The target is the translational regulator CsrA from Marinomonas, possibly a single domain of it.

Target sequence: MLILTRRIGETIMIGDEIEVTVSGIKSNLIRIRTATPTLLTQTRKVGQAINIGDNISVEILSVKGMQVRLGITAPRDIAVHREEIYLKIKAEQSGAIASLAH

Starting nanobody, numbered sequentially like the target: QVKLEESGGGLVQAGRSLRLSCAASEHIFSLDIIGWFRQAPGKERESVAVIIIEFDRISYADSVKGRFTISRDNAKKTLYLQMNSLKPEDTAVYYCAAFSKRSGREWSWGQGTQVTVSS

Folding the sequences together gives this model.
């Protein structure tokens, strides 16, 4: 299980095909948008999970303010990254980068 | 896939300036990454300047910081690279490239424009 923190509007990449976005927090309900490529919006409470296919789950571990801790379970051969890190990796793979500021 | 076409390369003396242009077949704001890359003969291709579009984050190679400026004109679907204080080591083929998660999750590359800086 990989643990990641996301704020409202932020996205996790699971492999190259799956996008998971925290789209809202209303009281104890967390709205999650997934694109696989089918777009689906689901609402979950802490301790509940979203299943994606047979092998991937995204669990709501905790909520603090506008931050949500997510537990991602996926096969070992599927990389899981915060979206900004995913894009940074893509840019680095296309050419040698001495540094990316920020 | 987005089509990219570079222009503005040429032969210039060291210390002078050039501006490169990259015409895109799609709106730049619909892409995830767009940037300038370069390859000198016998060297690996390297990133020069990139924009991660959603986060409006611009990054430069250390070797060009303070001399080069990446910019865009969304209305014209054009990316620019202003290259000031050019040095002989800036001599390379310069490529415009873009990445989009929605367009096959692959990089699209222009054909390149030659920049040659004489001492």
């Amino acid at each position: 299980m990989l643990i990641l923190t996301r704020r409202i509007g932020e996205t996790i990449m699971i492999g190259d095909e799956i996008e998971v976005t925290v789209s809202g927090i209303k009281s104890n309900l967390i709205r999650i948008r997934t694109a696989t490529p089918t777009l689906l919006t689901q609402t979950r409470k802490v301790g509940q999970a979203i299943n994606i296919g047979d092998n991937i789950s995204v669990e709501i571990l905790s909520v603090k303010g506008m931050q949500v801790r997510l537990g991602i379970t996926a096969p070992r051969d599927i990389a899981v990254h915060r979206e900004e890190i995913y894009l940074k990796i893509k840019a680095e793979q296309s050419g040698a980068i001495a540094s990316l500021a920020h | 896939q987005v089509k990219l076409e570079e222009s503005g390369g040429g032969l210039v003396q060291a210390g002078r300036s050039l501006r490169l242009s990259c015409a895109a077949s799609e709106h730049i704001f619909s892409l995830d990454i767009i940037g300038w890359f370069r390859q000198a003969p016998g060297k690996e291709r390297e990133s020069v300047a990139v924009i991660i579009i959603e986060f409006d984050r611009i990054s430069y190679a250390d070797s060009v910081k303070g001399r080069f400026t990446i910019s865009r004109d969304n209305a014209k679907k054009t990316l620019y690279l202003q290259m000031n204080s050019l040095k002989p080591e800036d001599t390379a083929v310069y490529y415009c490239a873009a990445f989009s998660k929605r367009s096959g999750r692959e990089w699209s590359w222009g054909q390149g424009t030659q920049v040659t800086v004489s001492s």

All structures and outcomes here come from computational prediction, and none has been measured in an assay.

Round 1 introduces S59M in the nanobody's CDR2, where the small serine touches L100 in a loop of the target. The mutant is predicted to bind better and becomes the parent sequence. Methionine keeps the L100 contact and also reaches K88 on the target helix. Its long, flexible side chain probably covers nonpolar surface on the leucine and the lysine stem that serine cannot span. The gain comes despite the binder's R57 now lying near the positive charge of K88.

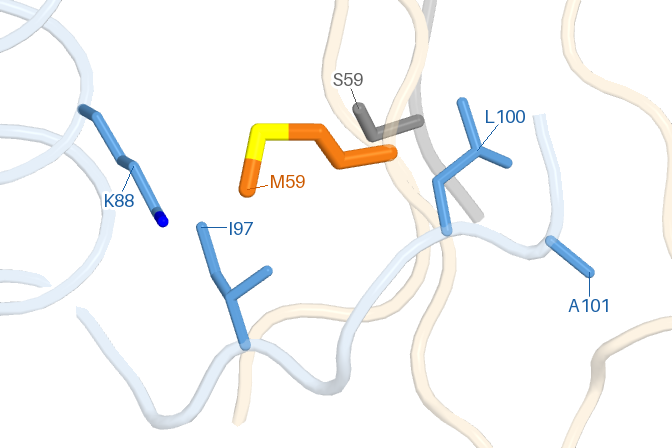
S59M with target residues K88, I97, L100 and A101, showing the old side chain in gray, the new one in orange and the target in blue. The close-ups each come from a single predicted structure, whose polar contacts are dashed; the text counts only contacts that most of the models share.

Round 2 makes the CDR1 mutation I33F, replacing an isoleucine that rests against L87 and A91 of the target helix. Predicted binding is much weaker, and the parent stays. The model cannot place this variant on the target with confidence, so there are no new contacts to interpret. A rigid aromatic ring may simply be too bulky for a site so close to the helix.

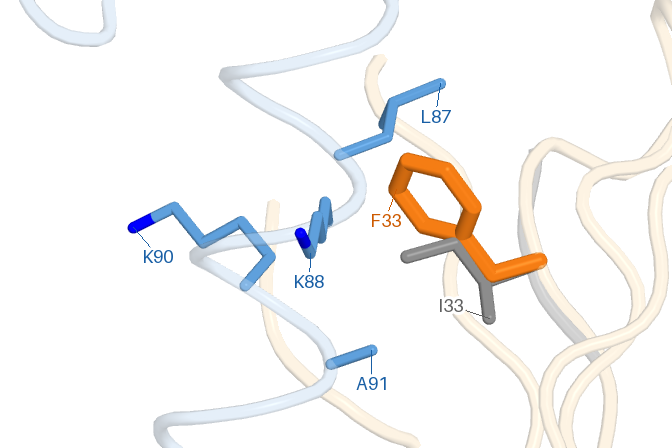
I33F, superimposed on the parent's pose, with target residues L87, K88, K90 and A91.

In round 3, E54K reverses the charge of a CDR2 glutamate that sits near the target's E83, itself negative. The change is predicted to stabilize the complex and is carried forward. K54 lies against E83 and forms a salt bridge with it, and the neighboring binder residue F55 now touches E83 too. The likely benefit is twofold, since a single substitution removes a repulsion and supplies an attraction.

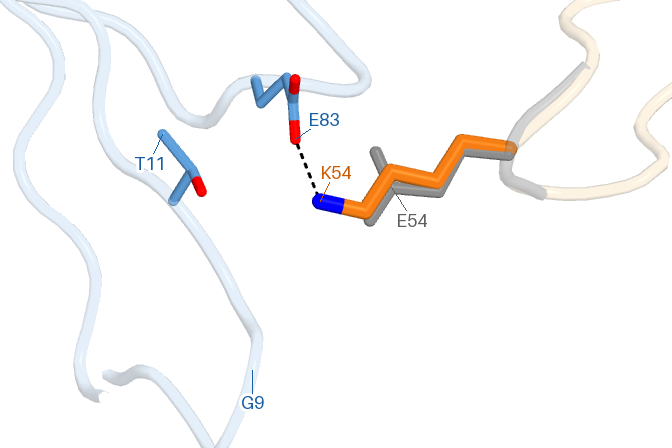
E54K with target residues G9, T11 and E83.

Round 4 tests F55L at that neighboring position, where the phenyl ring lies across the target's E83 and E84. Leucine comes out behind in the prediction and is dropped. It retains the contact with E84 but loses the one with E83. Both binder residues are hydrophobic, so the difference probably lies in shape and reach: a flat ring can cover both glutamates, while the smaller, branched side chain cannot.

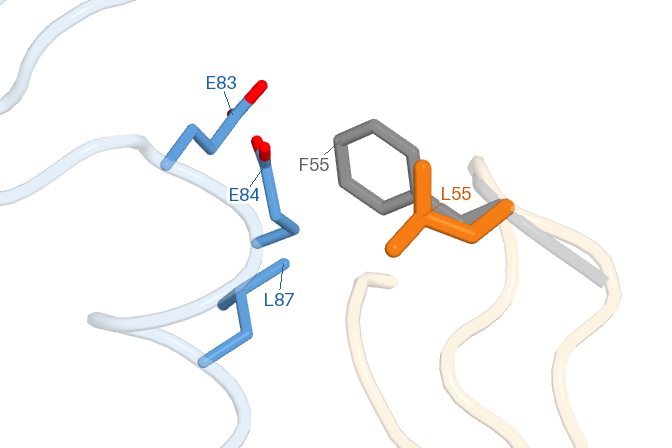
F55L with target residues E83, E84 and L87.

Round 5 returns to CDR1 with I33K. In the current parent, the isoleucine contacts the target's L87, K90 and A91. The mutation is predicted to be highly damaging and is discarded. No reliable binding arrangement emerges, but a charged amine would plausibly be ill suited to a largely nonpolar patch bordered by the target's own lysine. Together with the phenylalanine result, this suggests that the site needs a compact aliphatic residue.

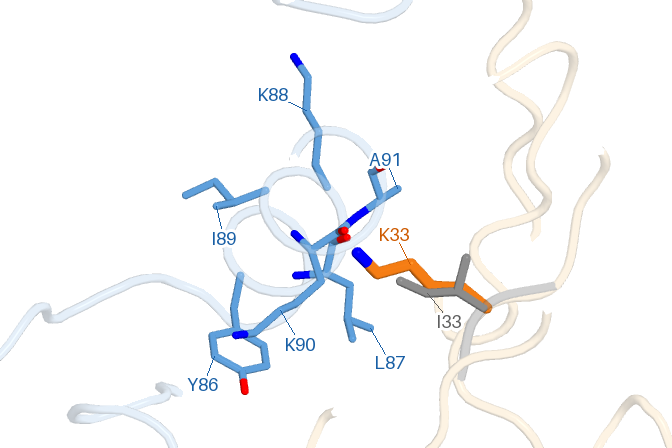
I33K, overlaid on the parent's pose, with the target stretch from Y86 to A91.

Round 6 combines V50I/F55L in CDR2. V50 only grazes the target's A91 and L100, while F55 covers E83 and E84. The double mutant is predicted to bind worse, leaving the parent unchanged. I50 makes only a faint contact with A91, L55 again loses E83, and the binder's framework residue S47 gives up its hydrogen bond to the A91 backbone. Since F55L is unfavorable alone, the result shows only that V50I does not rescue it.

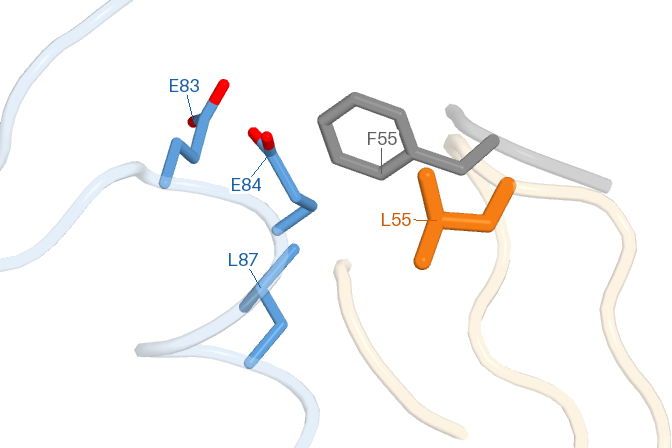
The F55L site of V50I/F55L, with target residues E83, E84 and L87.

Round 7 tries F55Y, adding a hydroxyl to the ring that lies over the target's E83 and E84. Predicted binding is much stronger, and this variant becomes the parent sequence. Tyrosine keeps both contacts, extends to the target's E10, and hydrogen bonds to E83 and to the backbone of T11. Next to it, K54 gains hydrogen bonds to the target's T11 and G9 backbone, while the binder's V50 settles against A91. The ring appears to preserve the existing fit while the hydroxyl helps tie CDR2 to both the helix and a strand of the target.

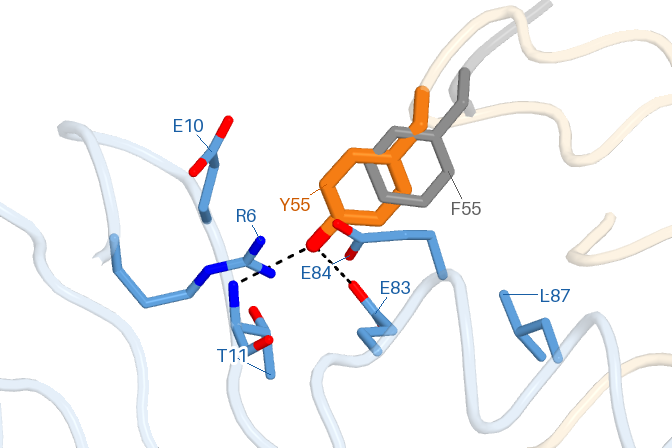
F55Y with target residues R6, E10, T11, E83, E84 and L87.

Round 8 makes the same chemical change in CDR3 with F99Y, where phenylalanine sits against the target's L87 and K90. The mutation is predicted to be tolerated, with essentially no change, and the parent keeps F99. Tyrosine touches the same residues and forms no new hydrogen bond, while the binder's R105 loses contact with the target's D16. An added hydroxyl seems to pay only where a polar partner is positioned to meet it.

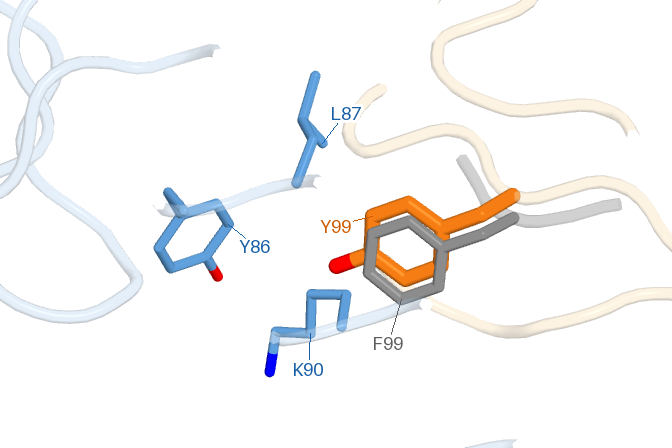
F99Y with target residues Y86, L87 and K90.

Round 9 pairs D32E/I52V. In CDR1, D32 touches the target's L87 and lies near the negative E83; in CDR2, I52 contacts L87 and K88. The pair falls far behind in the prediction and is not kept. E32 still touches L87 and is no longer close to E83, whereas V52 keeps L87 but loses K88. The binder's R105 also shifts its salt bridge from the target's E17 to E19. Reduced coverage of the helix by valine is a plausible cause, although the effects of the two mutations cannot be separated.

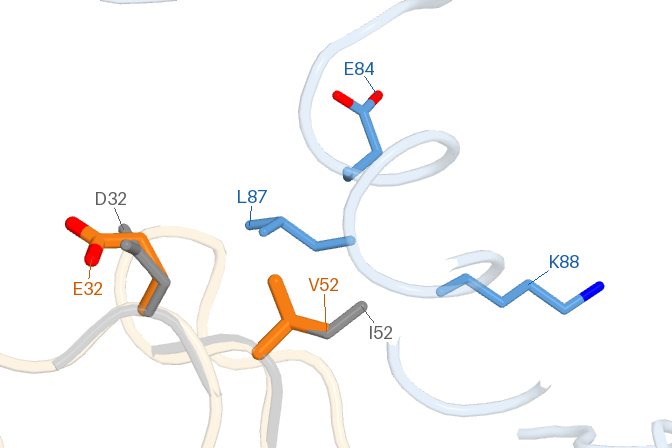
The D32E/I52V variant around target residues E84, L87 and K88.

Round 10 introduces R57N in CDR2, where arginine merely brushes the target's E84 and I85. Predicted binding is about the same, so the parent is retained. Asparagine instead touches H102 at the end of the target chain. Losing both length and charge at no apparent cost suggests that the arginine contributes little.

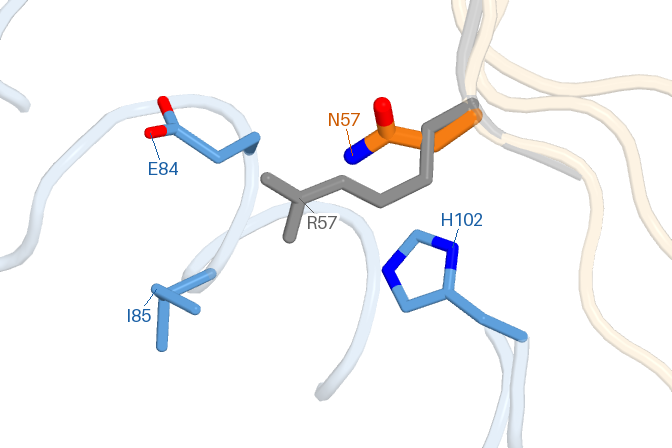
R57N with target residues E84, I85 and H102.

In round 11, M59K replaces the methionine that spans the target's K88 and L100. The mutation is predicted to destabilize the complex, and methionine stays. Lysine loses L100 and keeps only a slight contact with K88; a new salt bridge between the binder's R105 and the target's E19 does not make up the difference. With both serine and lysine behind methionine, the position seems to want length and nonpolar character together. A positive charge beside K88 may be a further liability.

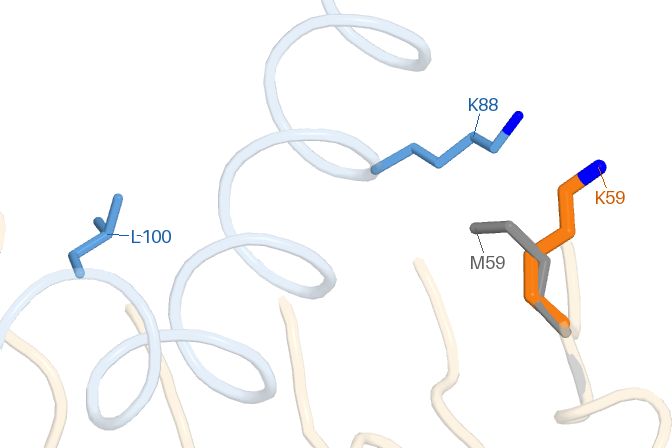
M59K with target residues K88 and L100.

Round 12 tests I52R/K101R. I52 lies against the target's L87 and K88, while K101 in CDR3 touches M13 and E19 and forms salt bridges with E19 and E83. The variant is predicted to bind far worse and is set aside. Its position on the target is too uncertain for contacts to explain the loss. Arginine at 52 would bring charge to a nonpolar contact beside a target lysine, and arginine at 101 might be too broad for the lysine's site, but neither is tested alone.

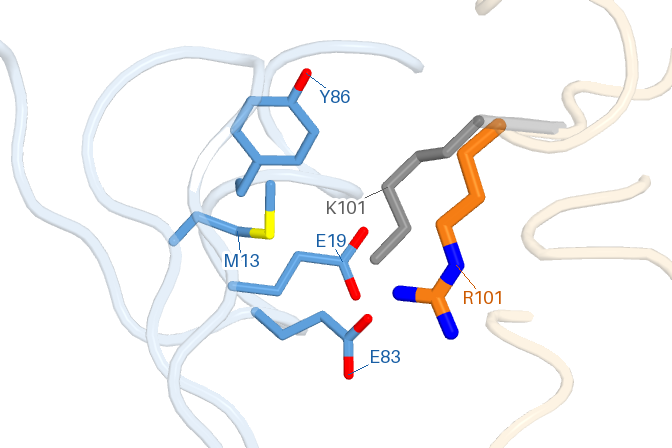
The K101R site of I52R/K101R, laid onto the parent's pose, with target residues M13, E19, E83 and Y86.

Round 13 brings Y55P/R105K. Y55 contacts the target's E10, E83 and E84 and hydrogen bonds to T11 and E83, while R105 in CDR3 lies along the target's D16 and E17, forming a salt bridge with E17. This combination is predicted to be severely damaging, and the parent stands. Proline makes no persistent contact, and K54 loses its hydrogen bonds to G9 and T11 as well as its salt bridge with E83. K105 still touches D16 and pairs with E19 instead, and the binder's F99 gains the target's Y86. The collapse of the CDR2 network is the likelier cause, though R105K may contribute.

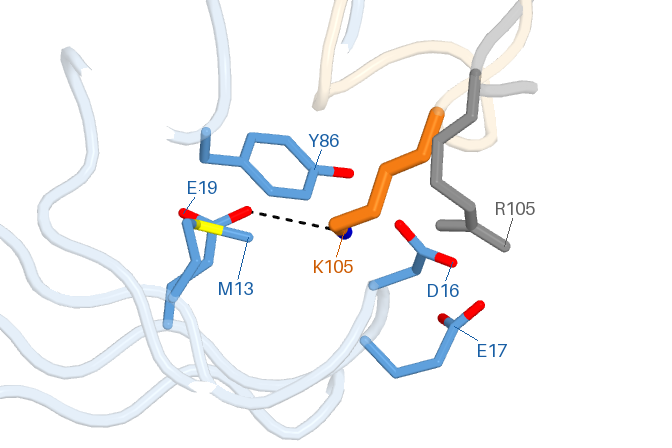
The R105K site of Y55P/R105K, with target residues M13, D16, E17, E19 and Y86.

Round 14 makes the single mutation Y55S, keeping a hydroxyl but removing the ring that contacts the target's E10, E83 and E84. Predicted binding is far weaker, so tyrosine remains. Serine has no lasting contact with the target, and in the same loop I52 loses K88 and K54 loses its hydrogen bond to T11. The hydroxyl probably needs the ring to carry it to its partners, and the ring appears to support the neighboring contacts too.

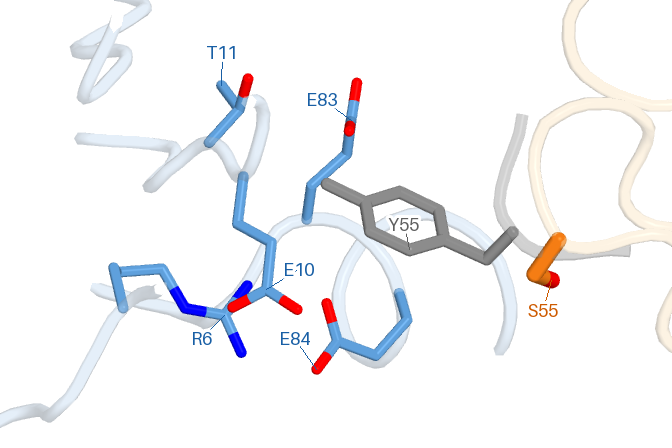
Y55S with target residues R6, E10, T11, E83 and E84.

Round 15 combines Y55R/R105S, replacing the tyrosine that links the target's strand and helix and the arginine that pairs with its E17. The variant comes out far behind in the prediction and is dropped. R55 forms a salt bridge with E84, but it approaches the target's positive R6 and lacks the tyrosine's hydrogen bonds. K54 loses its bond to G9, and S105 offers only a hydrogen bond to the D16 backbone, although F99 again gains Y86. Either mutation could be responsible, and the new salt bridge does not offset their combined cost.

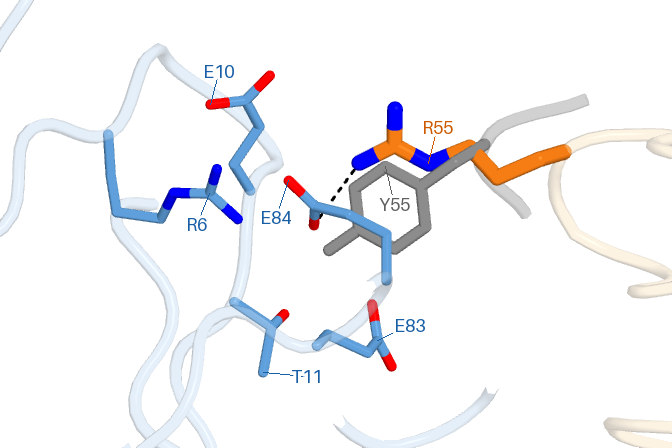
The Y55R site of Y55R/R105S, with target residues R6, E10, T11, E83 and E84.

Round 16 tests R57I/W107F. R57 is only marginally in contact with the target's E84 and I85, while W107 in CDR3 covers K90, A91 and S94 and hydrogen bonds to S94. The pair is predicted to be advantageous and becomes the parent sequence. Isoleucine rests against E84, and phenylalanine keeps the tryptophan's packing partners without its hydrogen bond. Closer packing at 57 or a better fit of the smaller ring at 107 could explain the gain, but neither mutation can be credited individually.

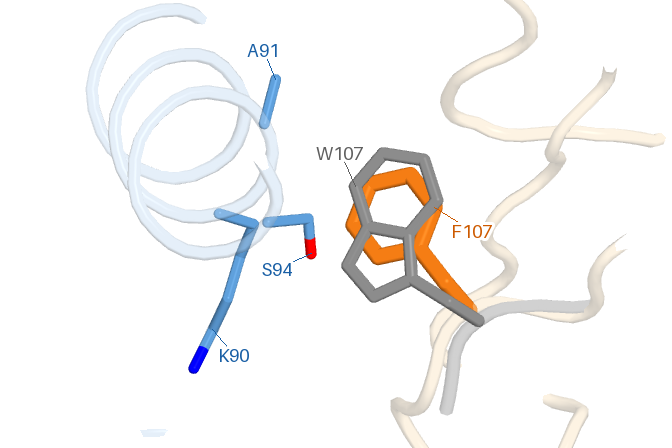
The W107F site of R57I/W107F, with target residues K90, A91 and S94.

The best design overall carries E54K/F55Y/R57I/S59M/W107F. It is predicted to bind far better than the starting nanobody, and its interface is modelled with confidence.

Final sequence: QVKLEESGGGLVQAGRSLRLSCAASEHIFSLDIIGWFRQAPGKERESVAVIIIKYDIIMYADSVKGRFTISRDNAKKTLYLQMNSLKPEDTAVYYCAAFSKRSGREFSWGQGTQVTVSS

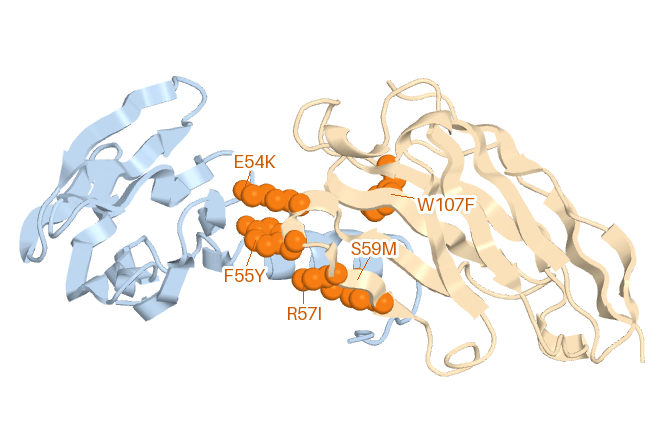
The final complex, with the target in pale blue, the binder in pale orange and the mutated side chains as orange spheres.

On this target, the predictions favor a binder that covers the helix from E83 to S94 with well-fitted nonpolar side chains. Around the target's L87, K88, K90 and A91, that means a compact aliphatic residue at binder position 33, isoleucine at 52 and an aromatic ring at 99. A long, uncharged methionine at 59 extends the coverage to the target's L100. Isoleucine at 57 and phenylalanine at 107 are favored as a pair.

The target's acidic residues call for precisely placed polar groups. Lysine at binder position 54 pairs with E83, and tyrosine at 55, the largest predicted gain, links that region to the strand at E10 and T11. The binder's K101 and R105 meet the acidic surface at E19, E83 and E17, although their individual importance is untested.

The predictions argue against an aromatic ring or lysine at 33, glutamate at 54, lysine at 59 and the loss of the ring at 55. Positive charge appears useful where it faces a target carboxylate, but poorly suited to the nonpolar patches beside the target's lysines.